Swapping side chains on a minibinder for Sfp

The target is Sfp, a 4'-phosphopantetheinyl transferase from Streptomyces.

Target sequence: MHYLVGRNEEVLDALPVTARDRAAASRLPPWRAVEYAASRTLLRALLREIGEDLLDGPVAARPGGRPYLPGRPGLGVSLSHSSGWVAAAVGRDRDVGVDVQTPSAVGHRLLRLCCSPADAEALIALPEERRRGEFAWIFTVQEACVKAVGRGLSGRPWSVPVALGQQAGAWGRVSWCAPRDGPPVPVGCAWTERRVPPGTGDLPAAHADGHHDNGV

Starting binder, 64 residues: MAKVNVRIILVETPNGYITYTIFKVGDRVVYVSAKPYSDDDDDEEIEDLIEWLEFLIENGKDPY

Computed backbone of the complex, before any changes:
């Protein structure tokens, strides 16, 4: 799995916007147009970086807004935005999720919903600015994990176990990381092998639960 | 300001009833949950969904 994070204006200043993305963005309200153009521009740059240049190919959306590449069915992609930041992720033969979240106010009920009792109380005891930042790291991983499996709230993102300060882990078949040393803003990354849909082949050979190293 | 309200609709199918829980902000639908009807309806899960959705919406994120 590969990811990039950037500010909207820095992405749009440094990288070309395709005519396709510019046309699509022009049909949106100005504030959504900027994040739309920045996120697709960042995704195209990421694709070039990993040798999968999309050229002028479309970035499509499924019902519910999940992005996909019709011309690259073997690539999983994910996009996220938060308060002027955008993130993009790509995986070869993998489903991926990425989430970016600027620190923001969080209530005690949500902390107790998303965290172990001990971690929720530790977060409540922190100064508010630090609480917001620490929760944002947890939240991004929980969101990224359910995105990686193609589920919205039915995936119960609040139930994904993420300990306070934890930077890597797993949730079933989903691998995840919170790369605190990398981006200037909280970012969660998640990936899993793609499942063979039921009925695409008779009785594929069963594997033990295998995790691929994210060695890239 | 992003207060999430819930409307529940029960739909008959050949295999029994399906409960649709519709989450709204004003008149805008932001999320729909569908599951087989159960007498043990979980109001706590609905409250958990409301809490998560309100955080998403307050932060300008799409709930999916």
């Amino acid at each position: 799995m590969h990811y990039l994070v950037g500010r909207n204006e820095e992405v749009l200043d440094a990288l070309p916007v395709t005519a396709r993305d510019r046309a699509a963005a022009s049909r949106l309200p100005p504030w959504r147009a900027v994040e739309y153009a920045a996120s697709r521009t960042l995704l195209r740059a990421l694709l070039r970086e990993i040798g999968e240049d999309l050229l002028d190919g479309p970035v499509a959306a499924r019902p519910g807004g999940r992005p996909y590449l019709p011309g690259r069915p073997g690539l999983g992609v994910s996009l996220s935005h938060s308060s002027g930041w955008v993130a993009a992720a790509v995986g070869r033969d993998r489903d991926v999720g990425v989430d970016v979240q600027t620190p923001s106010a969080v209530g005690h009920r949500l902390l107790r919903l998303c965290c172990s009792p001990a971690d929720a109380e530790a977060l409540i005891a922190l100064p508010e600015e630090r609480r917001r930042g620490e929760f944002a790291w947890i939240f991004t991983v929980q969101e990224a994990c359910v995105k990686a499996v193609g589920r919205g709230l039915s995936g119960r993102p609040w139930s994904v176990p993420v300990a306070l300060g934890q930077q890597a882990g797993a949730w079933g078949r989903v691998s995840w990381c919170a790369p605190r040393d990398g981006p200037p803003v909280p970012v969660g990354c998640a990936w899993t092998e793609r499942r063979v849909p039921p009925g695409t082949g008779d009785l594929p050979a069963a594997h033990a639960d295998g995790h691929h190293d994210n060695g890239v | 300001m992003a207060k999430v309200n819930v409307r529940i609709i029960l739909v008959e199918t050949p295999n029994g009833y399906i409960t649709y829980t519709i989450f709204k902000v004003g008149d805008r639908v932001v999320y729909v949950s569908a599951k087989p009807y159960s007498d043990d309806d979980d109001d706590e899960e609905i409250e958990d969904l409301i809490e998560w959705l309100e955080f998403l919406i307050e932060n300008g994120k799409d709930p999916y």

All structures and binding outcomes here are computer predictions, not measurements.

Q: The binder's helix takes two swaps, E to D at position 45 and E to D at position 51. E45 only grazes target R156, while E51 rests on target R109 and L110. Is this variant predicted to bind worse than the starting design?

A: No, they're comparable, so the starting binder remains the working design. D45 forms a salt bridge with R156 and D51 with R109, but the L110 contact and binder D48's bridge to R109 disappear. The gains and losses may cancel.

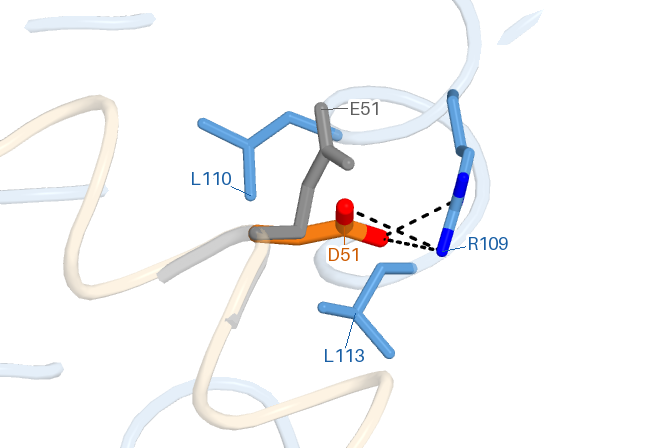
E to D at position 51 near target R109, L110 and L113, with the old side chain gray, the new one orange and target residues blue. The close-ups each come from a single predicted structure, whose polar contacts are dashed; the text counts only contacts that most of the models share.

Q: Helix residue D48 bridges to target R109 and touches target L113. How does D to A at position 48 change predicted binding?

A: It boosts it greatly, and this becomes the working design. A48 gives up the bridge but sits against both L113 and target W158. A methyl group probably suits that greasy patch better than a carboxylate, which is costly to shield from water.

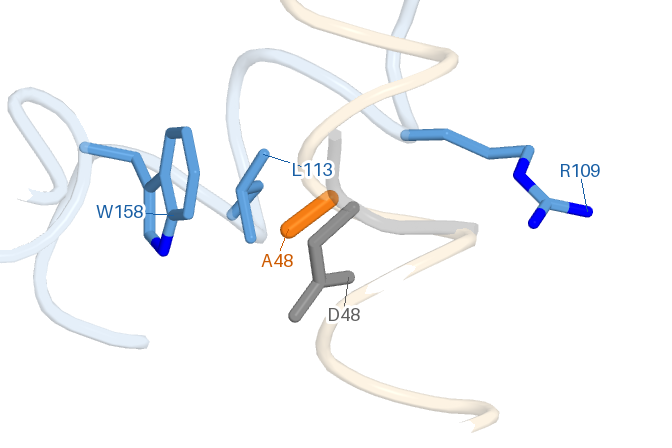
D to A at position 48, with target R109, L113 and W158.

Q: The binder's terminal Y64 lies against target G64 and R66. Does Y to W at position 64 improve predicted binding?

A: No, it stays about the same, and Y64 remains. The larger ring hydrogen bonds to the G64 backbone and reaches target K147, G150 and R151. Extra contact at a potentially mobile chain end may be worth little.

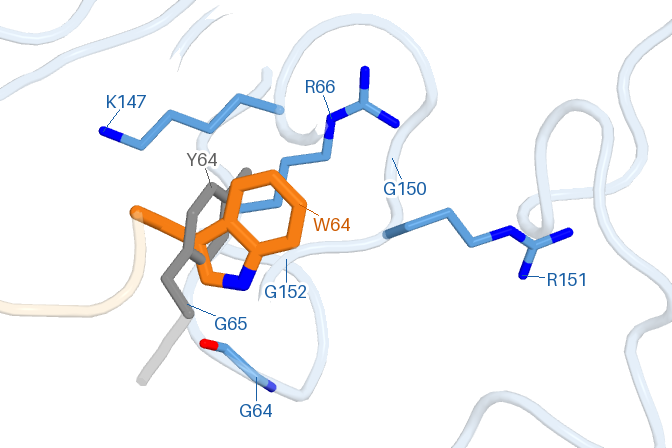
Y to W at position 64, with the old binder overlaid on the new pose, near target G64, R66 and K147.

Q: Binder A48 touches target L113 and W158, and binder F55 nestles among target Q101, L110, F135 and F139. A to S at position 48 with F to L at position 55: keep or toss, on predicted binding?

A: Toss; it worsens sharply. S48 loses W158, and L55 retains only F139. Both swaps thin the hydrophobic packing, so either could be responsible.

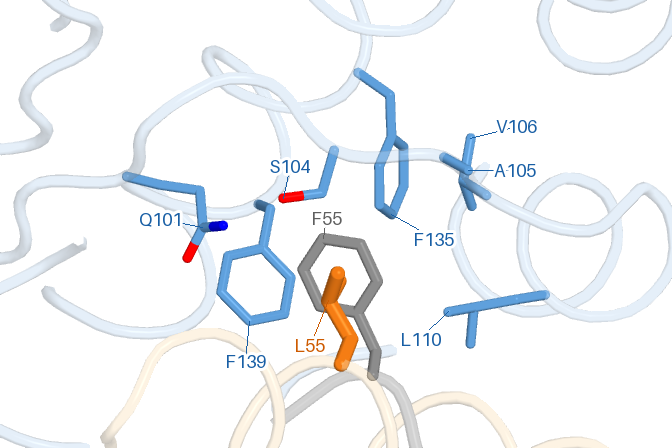
F to L at position 55, with target Q101, L110, F135 and F139.

Q: The next trial pairs W to N at position 52 with K to Q at position 61. Helix residue W52 lies among target C114, F139, L153, P157 and W158 and hydrogen bonds to target E143. Loop residue K61 bridges to target D99 and bonds to target V100 and Q101. Is the variant predicted to bind worse?

A: Yes, far worse, and it is dropped. N52 keeps the E143 bond but loses C114 and P157, while Q61 loses D99 and Q101. An underfilled pocket and a missing charge pair are both plausible causes.

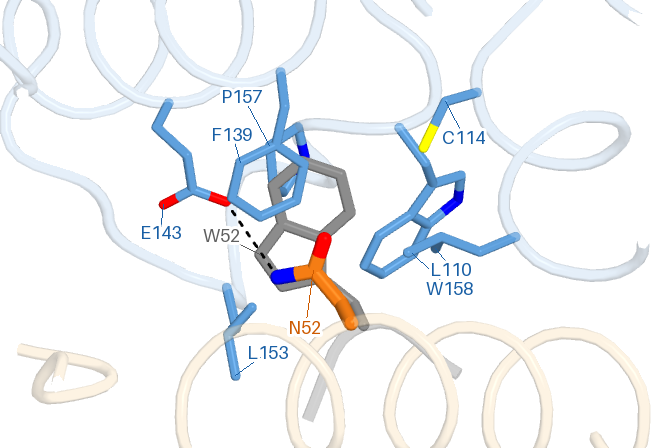
W to N at position 52, with target C114, F139, E143 and P157.

Q: On the helix, E47 bridges to target R109 and N59 hydrogen bonds to target Q101 and S104. What do E to Q at position 47 and N to D at position 59 do to predicted binding?

A: They erode it badly, so neither stays. Q47 hardly reaches R109, while D59 bonds to target S82, S83, Q101 and T102. Those bonds may not repay a lost salt bridge and the cost of confining a new charge.

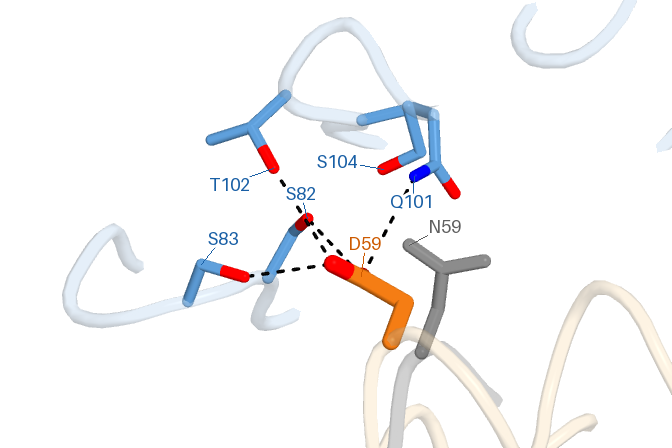
N to D at position 59, with target S82, S83, Q101, T102 and S104.

Q: P63, in the binder's tail, leans on target L153. Does P to V at position 63 make for tighter predicted binding?

A: No, it is little changed, and proline stays. V63 only brushes L153, but binder Y64 gains a backbone hydrogen bond there. The tail seems able to trade one contact for another.

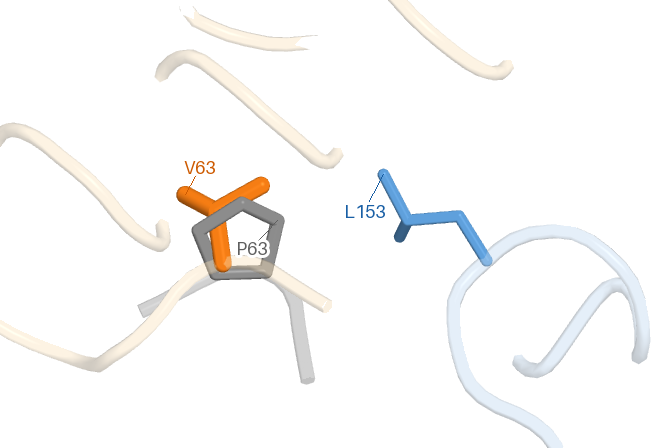
P to V at position 63, beside target L153.

Q: Binder W52 fills the hydrophobic pocket beside target E143. W to R at position 52: do the predictions say keep or toss?

A: Either, as binding is about level; tryptophan stays. R52 preserves the packing, bridges to E143 and hydrogen bonds to target Q142. The pocket seems to accept a large side chain that pairs a nonpolar surface with a hydrogen bond donor.

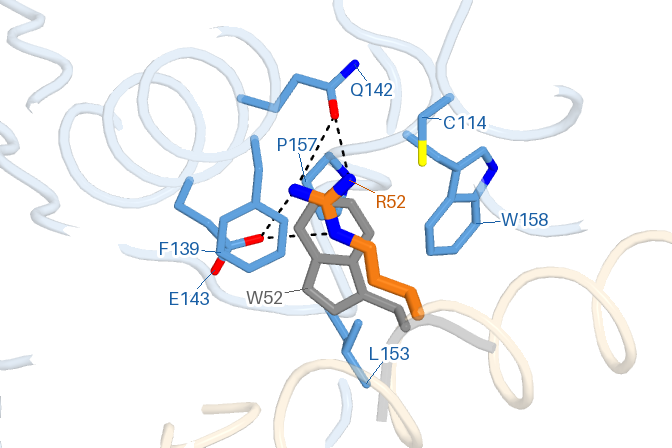
W to R at position 52, with target F139, Q142, E143 and W158.

Q: This trial combines L to K at position 49 and E to I at position 51. On the helix, L49 contacts target L153 and W158, and E51 bridges to target R109. Is the variant expected to bind worse?

A: No, it's better, and both swaps join the working design. The binder shifts on the target. K49 keeps the old packing and adds a salt bridge to target D202, while I51 covers R109 and target L110 and L113. Either the new charge pair or the broader hydrophobic contact could explain the gain.

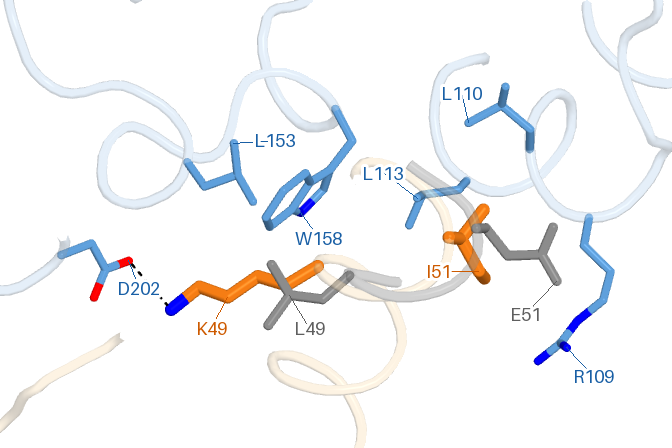
E to I at position 51 and L to K at position 49, with target R109, L110, L113, L153, W158 and D202.

Q: V29, on the binder's third strand, touches target A205, and binder N59 bonds to target Q101 and S104. How do V to L at position 29 and N to E at position 59 affect predicted binding?

A: They weaken it greatly and are discarded. The pose moves and L29 finds no stable contact, though E59 keeps the hydrogen bonds. Both acids tried at 59 accompany large losses, hinting that negative charge is unwelcome near target D99, but neither was tested alone.

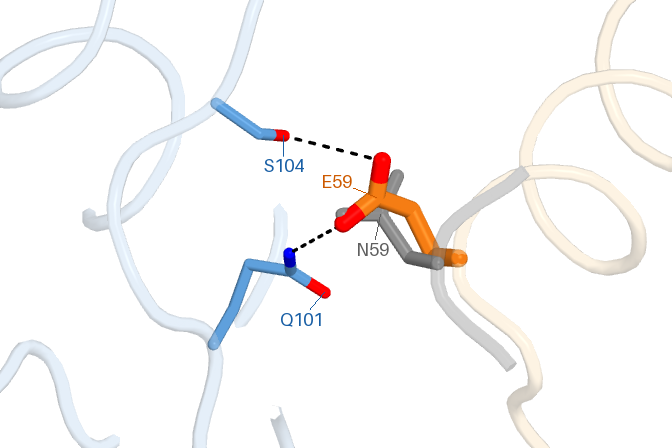
N to E at position 59, with target Q101 and S104.

Q: Strand residue V32 shares a backbone hydrogen bond with target L203, and binder A48 meets target L113 and W158. Do V to L at position 32 and A to Y at position 48 raise predicted binding?

A: No, it falls, and both are dropped. L32 loses the backbone bond, and Y48 gains no partners over alanine. A disturbed strand or crowding at 48 may be the cause.

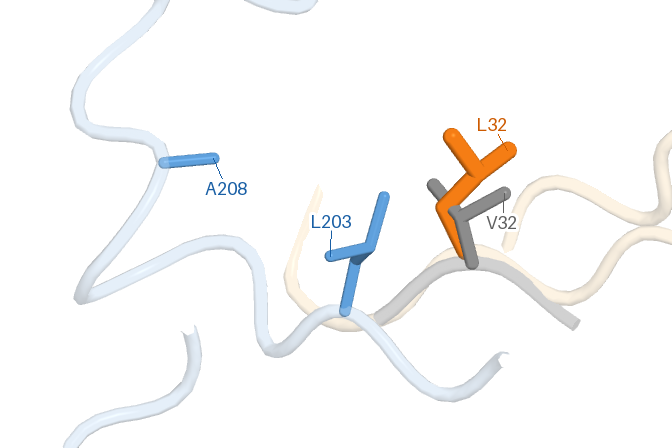
V to L at position 32, with target L203 and A208.

Q: Binder E47 bridges to target R109, and binder K61 to target D99. E to I at position 47 with K to F at position 61: keep or toss, going by predictions?

A: Toss; binding worsens. The pose shifts, I47 scarcely meets R109, and F61 trades lysine's polar partners for target V216. Hydrophobic side chains probably cannot replace these charge pairs, though the blame can't be divided.

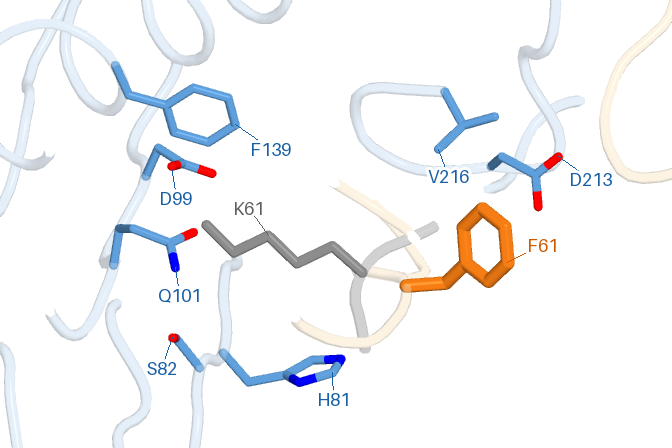
K to F at position 61, with target D99, Q101 and V216.

Q: Helix residue L53 rests against target L153. Is the variant with L to F at position 53 predicted to bind worse?

A: Yes, much worse, so leucine stays. The binder repositions and F53 has no lasting target contact. The rigid ring probably doesn't fit the space that leucine occupies.

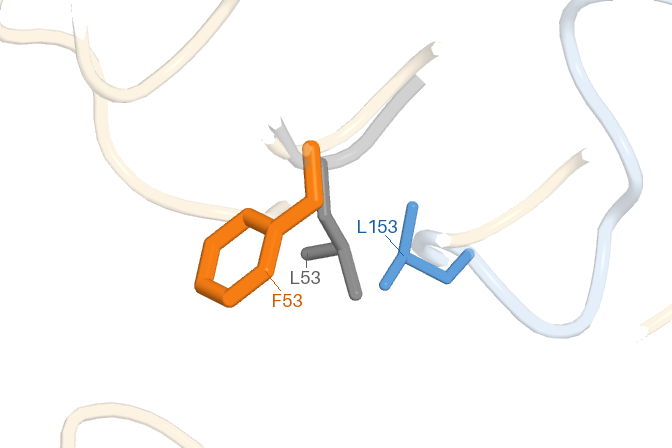
L to F at position 53, beside target L153.

Q: Binder K61 engages target D99, Q101 and the V100 backbone. What does K to Q at position 61, on its own, do to predicted binding?

A: It erodes it, and lysine stays. The pose changes and Q61 retains only the Q101 bond. This suggests that lysine's charge and reach matter, and that the swap contributed to the earlier loss alongside N52.

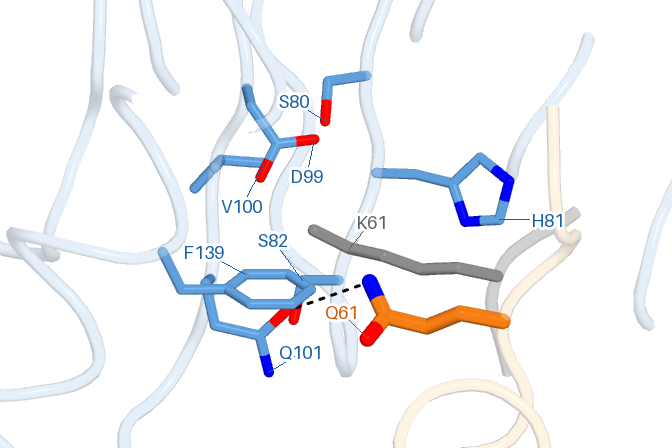
K to Q at position 61, with target D99, V100 and Q101.

Q: I9, on the binder's first strand, has no regular target partner. Does I to E at position 9 help predicted binding?

A: No, it stays about the same, and the swap isn't adopted. E9 also makes no steady contact, which probably explains the indifference.

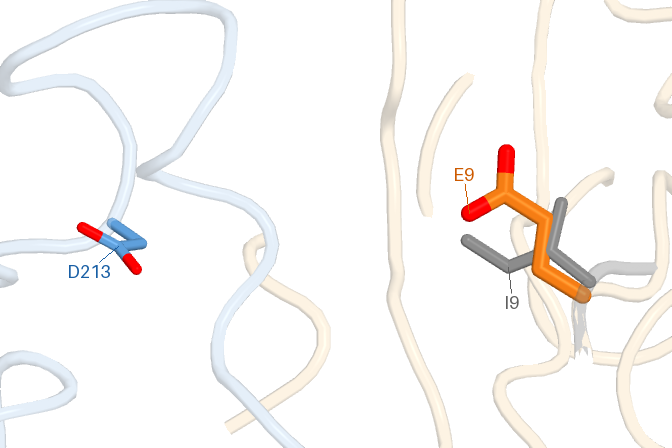
I to E at position 9, with target D213.

Q: Neither K24, on the binder's second strand, nor D27, in the following loop, holds on to the target. K to A at position 24 with D to M at position 27: keep or toss, on modelled binding?

A: Either; it is essentially unaffected, and the working design stands. Neither new residue engages the target, so these positions appear peripheral.

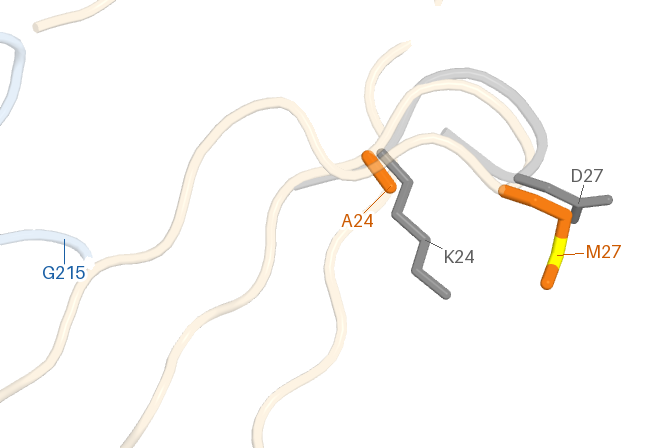
K to A at position 24 and D to M at position 27, with target G215.

Q: Binder V32 pairs with the backbone of target L203. Is the variant with V to M at position 32 expected to bind worse?

A: No, they're comparable, and valine stays. M32 preserves the backbone bond and adds side chain contact with L203. The backbone pairing may matter more than the extra packing.

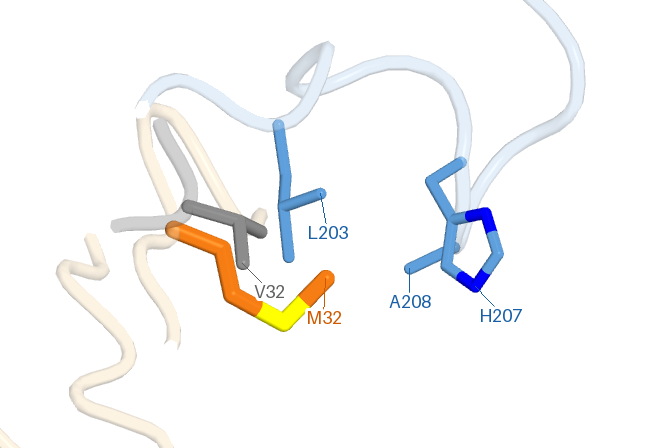
V to M at position 32, with target L203, H207 and A208.

Q: Binder A48 sits on target L113 and W158, and binder Y64 now lies against target K147 and G152. How do A to V at position 48 and Y to H at position 64 change predicted binding?

A: They reduce it and are set aside. The pose shifts, V48 keeps alanine's partners, and H64 trades tyrosine's packing for bonds to the backbones of target G64 and L153. Extra bulk at 48 or the smaller ring at 64 could be responsible.

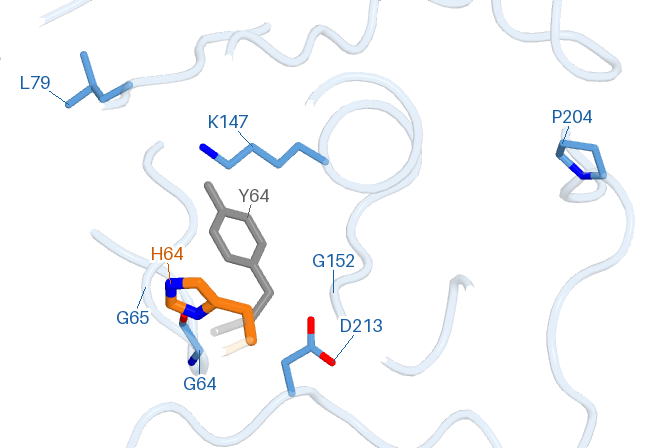
Y to H at position 64, with target G64, K147 and G152.

The best design carries D to A at position 48, L to K at position 49 and E to I at position 51. Its interface is modelled with confidence, and it is predicted to bind far better than the start.

Final sequence: MAKVNVRIILVETPNGYITYTIFKVGDRVVYVSAKPYSDDDDDEEIEAKIIWLEFLIENGKDPY

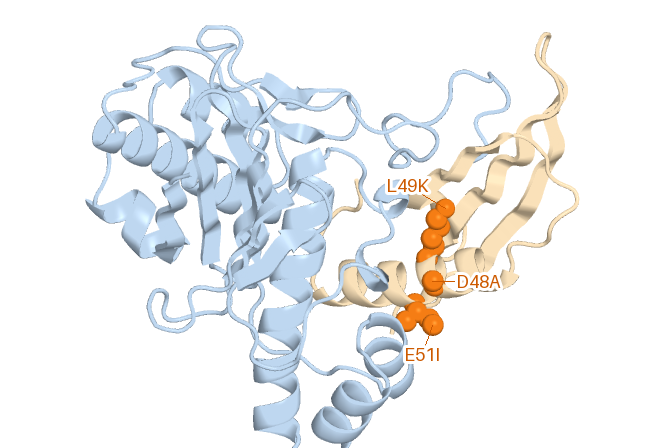
The final complex, with the target pale blue, the binder pale orange and the changed side chains as orange spheres.

The predictions favor a binder helix with a closely fitted hydrophobic face. Position 48 does best with alanine against target L113 and W158, and 53 with leucine against target L153. Position 52 suits a large hydrogen bond donor, tryptophan or arginine, reaching target E143. Phenylalanine at 55, against target F135 and F139, is worth retaining. Lysine at 49 and isoleucine at 51 are favored as a pair, reaching target D202 and L110 respectively.

Around that face, the predictions favor lysine at 61 for target D99. With less certainty, they favor glutamate at 47 for target R109, neutral asparagine at 59, and a third strand that keeps its backbone bond to target L203. They argue against aspartate at 48, phenylalanine at 53 and removing the charge at 61. Larger residues at 48, smaller ones at 52 or 55 and acids at 59 also look risky, though each was tried only alongside another swap.